# Designing a minibinder against an AraC-like DNA-binding protein

The target is an AraC-like DNA-binding protein from Hyphomicrobiales.

Target sequence: MDIGKASQQALSSALLEGLARFRAAGTGGSLVHGENLFSYCALAKERLIAIELPHPILGVVVSGAKEVWRGMNGSALRAGSLFVLPAKTKMDILNLPDESHGFYQSLILEVPDASVLLEASVPSTIADRRRAAVEPLQVELTPHLVDAVIHAASAIADGPAQSSVRRSRLTELLALLHGDPAARPMFDVSITGRVLGLIASDLSLDWRAPEVARMIGLSESTMRRRLAEEGISFAKLLRRERMLAARHLMAQRESAQAAAIAVGYASRAHFAKRFRAAFGSNPSTLRHSDLMLNG

Starting binder: MSFKGFNVKQIFQAQFILNEFDDKVKENGGVVDESTFAEVIEKLFELAEEAGMTKEDFKEMIRQVAEISPPEERKAFLKFLKELD

Here is the predicted structure of the unmutated complex.
Amino acid sequence: MDIGKASQQALSSALLEGLARFRAAGTGGSLVHGENLFSYCALAKERLIAIELPHPILGVVVSGAKEVWRGMNGSALRAGSLFVLPAKTKMDILNLPDESHGFYQSLILEVPDASVLLEASVPSTIADRRRAAVEPLQVELTPHLVDAVIHAASAIADGPAQSSVRRSRLTELLALLHGDPAARPMFDVSITGRVLGLIASDLSLDWRAPEVARMIGLSESTMRRRLAEEGISFAKLLRRERMLAARHLMAQRESAQAAAIAVGYASRAHFAKRFRAAFGSNPSTLRHSDLMLNG
Amino acid sequence: MSFKGFNVKQIFQAQFILNEFDDKVKENGGVVDESTFAEVIEKLFELAEEAGMTKEDFKEMIRQVAEISPPEERKAFLKFLKELD
């Protein structure tokens, strides 16, 4: 037996032991443990066909086994495996209850904003530059990573009174994941997010699609296609972000005129028309409490 | 399969609901029982409410579910859509 494999088996066992509080009993479907943390459970062999996630997830197989198929490429994940499922990728999934208890469970952490939390762009570490044609799904365990997973999950489950601790533990977990090739999809920023990152620096600028595409390393046609796959156009994204920023400014007691200028509208009439289209009320009639951003 | 406004938990829960429905239909010889279908619709509606869907979003979700469903289940979903109009 390779000493490295024995260490991974021991770390898998420690991970499962540390997550014992999350073990479910006899109920299928999703079981919420806290904000963005849930278990998915199955009582029989189950196939999930053509699953496509809106954002990546970090998961642990708690009981049973999982197979994930991306086209003809299959990945097998047994109990104690830490894994990542990518966003926007069609996957066929097989969930297999364990033979002893007839129960499948995975613990799942949704992390829609991992790169924002770390203030990191798409990971381009030296290791990532030599990526295989199909990236592995299973994350290699280390003692620190095992502890970080257990601590983050526990902080989330302990509830909102621990928000500062929860944020710190999640940040540590993400930092430890950042360099692992299997975790790279967690840090891939959507094309919408990349564009947002640029235009949000100063929404008043005359942002042009060709120039934004060049700045993120894409042709304009590629950027437009990928934005469309995400359900938005460049013009619509820019307009939406300008309106949201203007609403936030007015919630901070800026005048409608000042907000319009700050987000790039020279005409108050055009701004008011767009604001009404976006929010259903004129800027001048919006109450302070109505100006709070809704997620 | 993904639906407008669902997070990952809701996508997985929807899949569980649909798989459970399909299992019950198979146990019933491929025939969709009216009370079983009503339960499925209620569970999907609860998820849609949790996700903040409009009535039109919910109808589109059911249409997409019908498209991927076996024939007898698809018929039930399409009939339900007509009743919402």

No binder here has been made or tested; all structures and binding effects are computed predictions.

## The front half of the first helix

What does Lys9→Arg in the binder do to the strength of the complex?

Result: It is predicted to strengthen it. Both side chains lie against target Ser30, Val32 and Phe38, but lysine hydrogen-bonds to Ser30 through its backbone, whereas arginine uses its side chain. The charge is unchanged, so the benefit plausibly comes from arginine's broader, hydrogen-bonding tip. This mutant becomes the baseline, the design on which further changes are made.

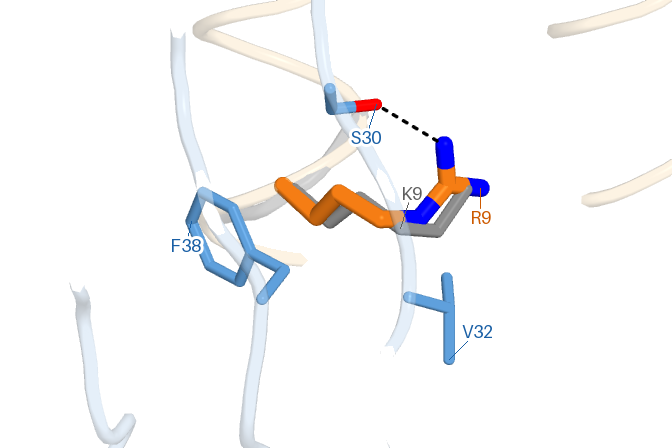
Lys9→Arg beside target Ser30, Val32 and Phe38, with the old side chain gray, the new one orange and target residues blue. Dashes in these pictures mark polar contacts in a single prediction; the description keeps to bonds found in a majority of the models.

Would Val8→Ala + Phe16→Glu + Glu39→Lys + Met53→Leu help or hurt the interaction?

Result: Hurt, by prediction, so the baseline stands. Ala8 still touches target Phe38 and Glu110 but cannot reach Leu53, Pro54 or Ile57 as valine does. Glu16 keeps phenylalanine's neighbours, target Gly28, Gly29 and Tyr40, while bringing a charge among them. Either could be costly. Binder positions 39 and 53 make no lasting target contact.

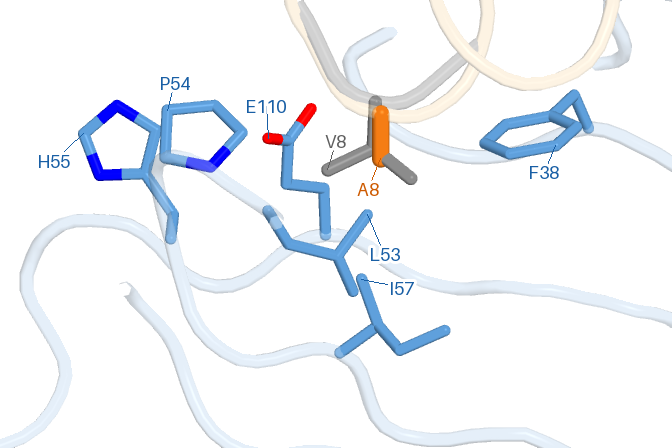
Val8→Ala among target Phe38, Leu53, Pro54, Ile57 and Glu110.

What would you predict for target engagement with Ile11→Leu + Phe16→Lys + Lys55→Arg + Phe58→Leu?

Result: Weaker engagement is expected, and the mutant is dropped. Leu11 keeps target Ile51 but trades Pro54 for Leu53, and Lys16 loses target Tyr40. Binder Val8 and Phe12 also part from target Phe38 and Ile108, respectively. Looser packing is a likely cause, though binder positions 55 and 58, off the interface, could affect the fold.

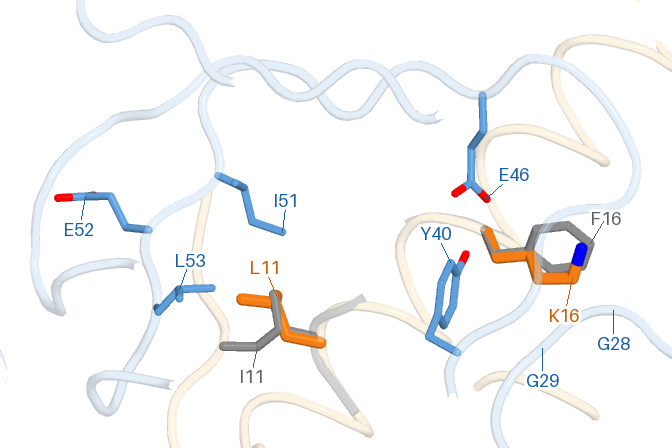
Phe16→Lys + Ile11→Leu with target Gly28, Gly29, Tyr40, Ile51 and Leu53.

Does the Arg9→Lys + Glu42→Gln + Gly52→Asp + Phe80→Ala mutant gain or lose affinity compared with the baseline?

Result: It loses predicted affinity and is set aside. Lys9 returns to a backbone hydrogen bond with target Ser30, and binder Gln13 loses a bond to that serine. Asp52 only grazes target Ala278, and binder positions 42 and 80 stay clear of the target. Since lysine already fares worse than arginine as a single change, the reversal probably contributes.

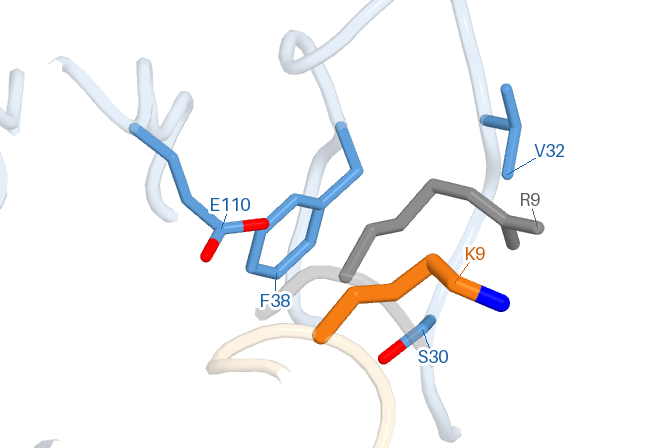
Arg9→Lys near target Ser30, Val32, Phe38 and Glu110.

## The middle of the first helix

What do Gln15→Tyr + Glu50→Lys do to the strength of the complex?

Result: They strengthen the modelled complex, and both enter the baseline. Where Gln15 rests on target Leu48, Tyr15 spreads across Leu48, Ile49 and Ile51 and hydrogen-bonds to that strand's backbone. Binder Ile68 also meets target Ile49, although Arg9 loses its bond to target Ser30. Lys50 has no stable target contact, so tyrosine, with a ring for packing and a hydroxyl for bonding, is the likelier contributor.

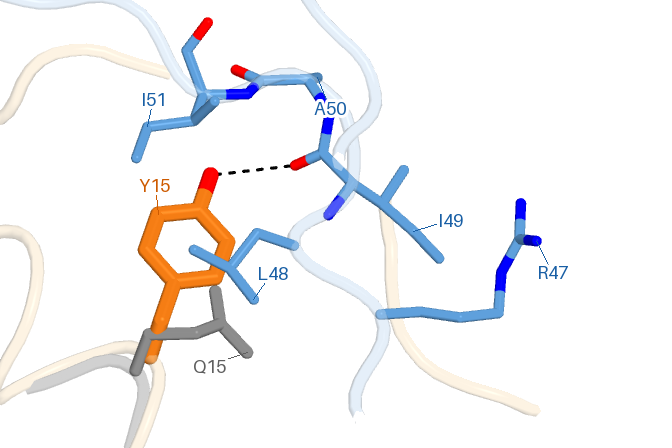
Gln15→Tyr along target Arg47, Leu48, Ile49, Ala50 and Ile51.

Would Arg9→Trp + Phe12→Ala + Phe16→Asn + Ile68→Val help or hurt?

Result: Hurt badly, the prediction says, and the baseline stays. The mutant cannot be placed reliably on the target, so its contacts are unknown. In the baseline, Phe12 nestles among target Phe38, Tyr40, Leu48, Ile51 and Ile108. Alanine would presumably leave that hydrophobic patch unfilled, but the other changes also alter contacting residues and may share the blame.

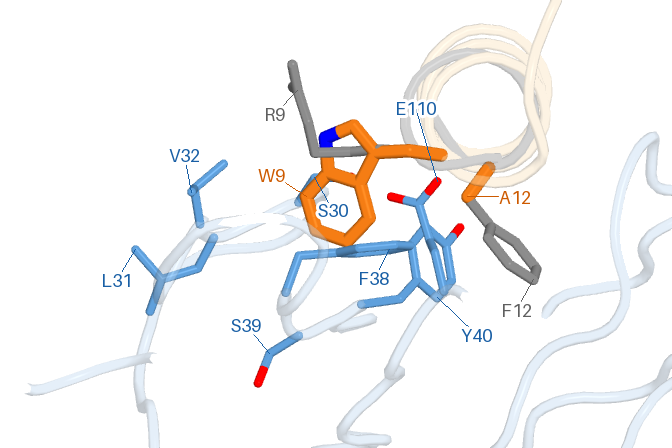
Phe12→Ala + Arg9→Trp, overlaid on the baseline's pose, near target Ser30, Val32, Phe38 and Tyr40.

What consequence would Gln13→Tyr have for target engagement?

Result: Much weaker engagement is predicted, so glutamine stays. Gln13 hydrogen-bonds to the backbone and side chain of target Ser30, which tyrosine merely brushes. Binder Arg9 also stops packing against that serine, and a new backbone bond between binder Lys50 and target Val32 evidently fails to compensate. This site seems to need a polar group that a bulky ring cannot position.

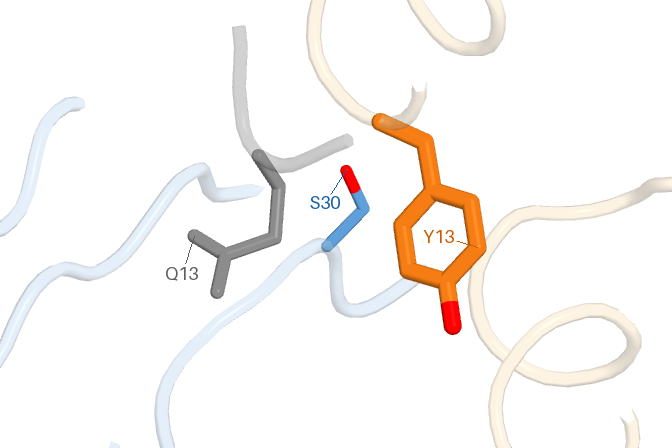
Gln13→Tyr beside target Ser30.

Does the Gln13→Glu + Phe16→His + Met53→Gln + Lys79→Ala mutant gain or lose affinity?

Result: It gains predicted affinity and becomes the baseline. Glu13 keeps the hydrogen bonds to target Ser30 and adds packing, while binder Arg9 regains its bond there. His16 preserves phenylalanine's contacts with target Gly28, Gly29 and Tyr40, and also bonds to Glu46 and the Gly29 backbone. Binder positions 53 and 79 lie outside the interface. Adding polar contacts without sacrificing packing probably explains the gain, though no change is isolated.

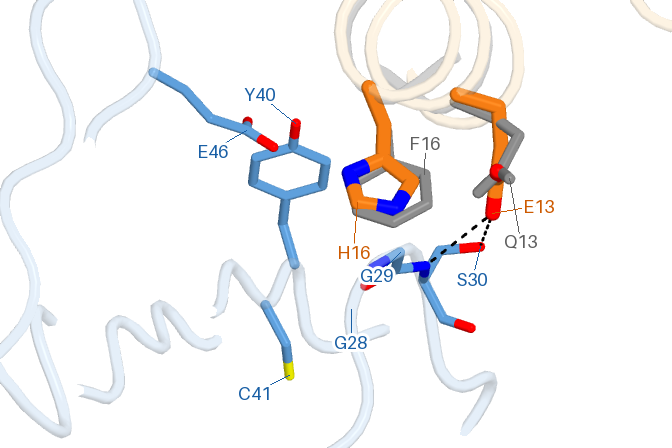
Phe16→His + Gln13→Glu with target Gly28, Gly29, Ser30, Tyr40 and Glu46.

What does His16→Gln do to the strength of the complex?

Result: Nothing notable in the prediction, and histidine is retained. Glutamine gives up packing on target Gly28 and Gly29, but keeps the bonds to Gly29 and Glu46 and adds others to Tyr40 and the Cys41 backbone. Some contacts elsewhere lapse, so gains and losses may cancel.

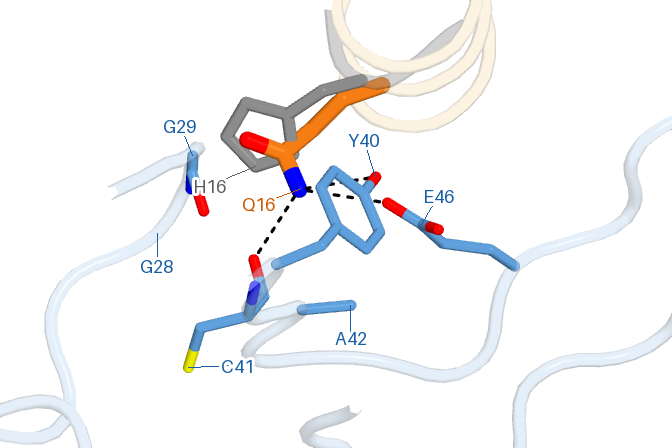
His16→Gln among target Gly29, Tyr40, Cys41 and Glu46.

## The first helix and its flanking contacts

Would Arg9→Ser + Ile68→Met help or hurt the interaction?

Result: They are computed to hurt, and neither is kept. The short Ser9 still touches target Phe38 and bonds to Ser30 through its own backbone, but no longer packs against Ser30 or Val32. The binder shifts, and its Glu13 loses part of its hold on target Ser30. Met68, in the third helix, still meets target Ile49, making serine the likelier culprit.

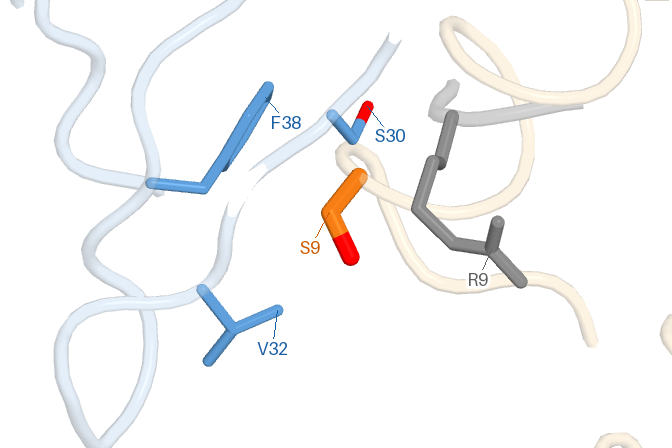
Arg9→Ser beside target Ser30, Val32 and Phe38.

How would target engagement respond to Val8→Phe + Arg9→His + Ile11→Ala + Gly52→Asn?

Result: Far weaker engagement is expected, and the baseline holds. No trustworthy bound arrangement emerges, so any explanation is tentative. Phenylalanine may crowd the space Val8 occupies between target Phe38, Pro54, Ile57 and Glu110, while alanine may forfeit Ile11's contacts with target Ile51 and Pro54.

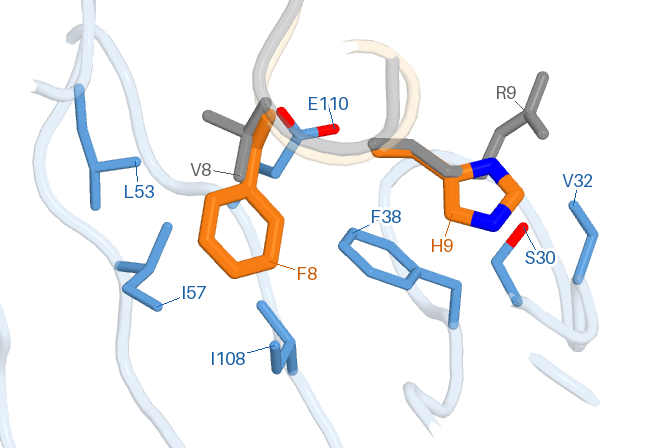
Val8→Phe + Arg9→His, overlaid on the baseline's pose, near target Ser30, Val32, Phe38, Ile57 and Glu110.

Does the Met1→Tyr + Lys4→Gln + Phe12→Leu + Glu13→Asp mutant gain or lose affinity?

Result: Neither; predicted affinity is about the same, and the baseline is unchanged. The binder shifts, and Leu12 retains only target Phe38 and Tyr40 from phenylalanine's patch. Asp13 preserves the hydrogen bonds to target Ser30, Tyr1 adds a backbone bond to target Glu52, and binder position 4 remains unengaged. A smaller hydrophobic residue at 12 thus appears tolerable, at least in this company.

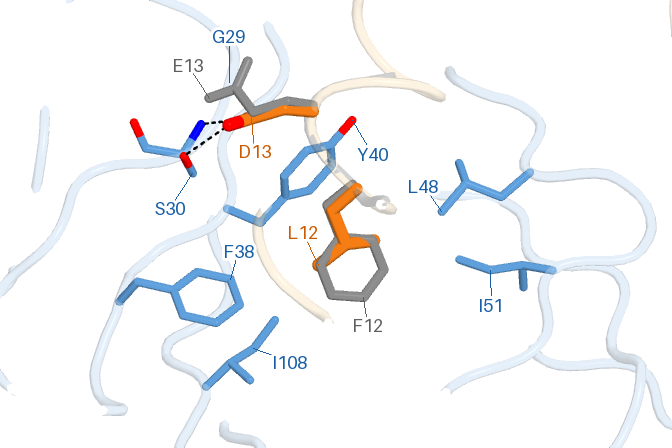
Phe12→Leu + Glu13→Asp with target Ser30, Phe38, Tyr40, Leu48, Ile51 and Ile108.

What do Phe6→Tyr + His16→Tyr + Asn19→Glu + Ile68→Lys do to the strength of the complex?

Result: They greatly weaken the modelled complex and are discarded. Tyr16 keeps histidine's packing but lacks its bonds to target Gly29 and Glu46. Glu19 loses asparagine's bond to the target Arg47 backbone and places a negative charge near Glu46. Lys68 leaves target Ile49, while binder position 6 skims target Pro54 either way. Charge repulsion and lost contacts probably act together.

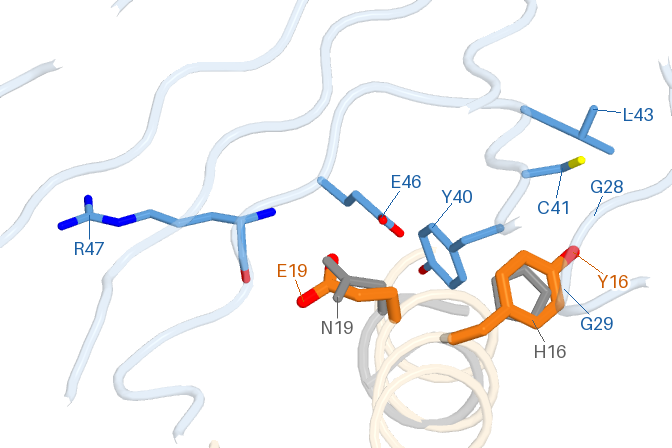
His16→Tyr + Asn19→Glu near target Gly29, Tyr40, Glu46 and Arg47.

Would Met1→Leu help or hurt the interaction?

Result: Neither, really, by prediction, so methionine remains. Either residue pairs its backbone with that of target Ala50, which may be why the side chain matters little.

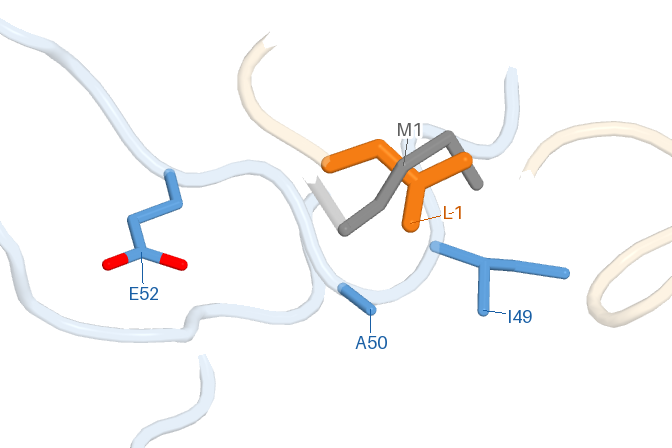
Met1→Leu beside target Ile49, Ala50 and Glu52.

What would you predict for target engagement with Met1→Ile + Arg9→Glu + Phe12→Tyr + Tyr15→Gly?

Result: Much weaker engagement is predicted, and the mutant is dropped. Gly15 loses tyrosine's hydrogen bonds and nearly all its packing along the target strand. Tyr12 no longer reaches target Leu48, Ile51 or Ile57, and binder Ile68 parts from target Ile49. Ile1 and Glu9 keep their predecessors' contacts, so uncovering the strand is the most visible explanation, though the charge reversal at 9 could also matter.

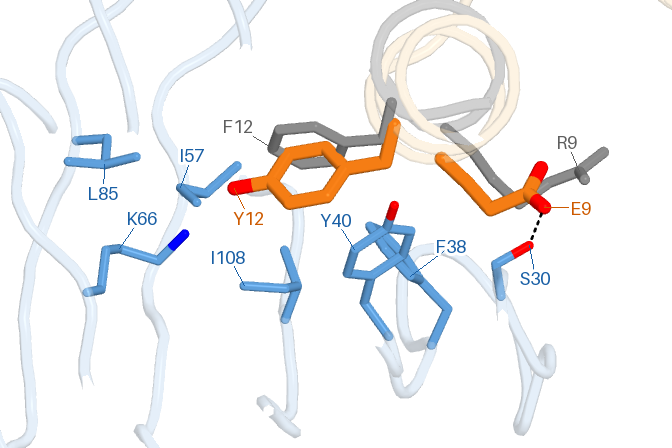
Phe12→Tyr + Arg9→Glu with target Ser30, Phe38, Tyr40, Ile57 and Ile108.

## The interface as a whole

The best design carries Lys9→Arg + Gln13→Glu + Gln15→Tyr + Phe16→His + Glu50→Lys + Met53→Gln + Lys79→Ala. It is predicted to bind far better than the starting binder, with a confidently modelled interface.

Final binder: MSFKGFNVRQIFEAYHILNEFDDKVKENGGVVDESTFAEVIEKLFELAEKAGQTKEDFKEMIRQVAEISPPEERKAFLAFLKELD

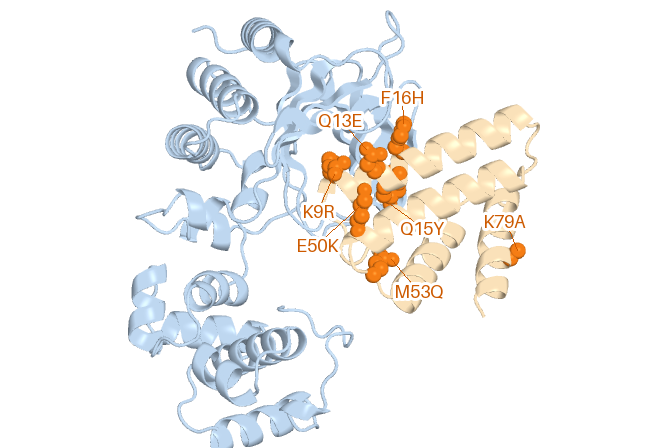
The final complex, with the target pale blue, the binder pale orange and side chains that differ from the start as orange spheres.

The predictions favor a first helix that combines hydrophobic packing with well-placed hydrogen bonds. Binder Val8, Ile11 and Phe12 cover the patch around target Phe38, Ile51 and Ile57, with leucine a possible alternative at 12. Binder Tyr15, supported by a nonpolar residue at 68, covers the target strand from Leu48 to Ile51.

Around target Ser30, they favor arginine at binder position 9 and a hydrogen-bonding glutamate, glutamine or aspartate at 13. Near target Gly29 and Glu46, they favor histidine or glutamine at binder position 16 and a neutral asparagine at 19.

The clearest change to avoid is tyrosine at 13, followed by lysine in place of arginine at 9. On the less direct evidence of combined changes, the predictions also disfavor resizing Val8, stripping the side chains at 9, 11, 12 or 15, and placing charged residues at 16, 19 or 68.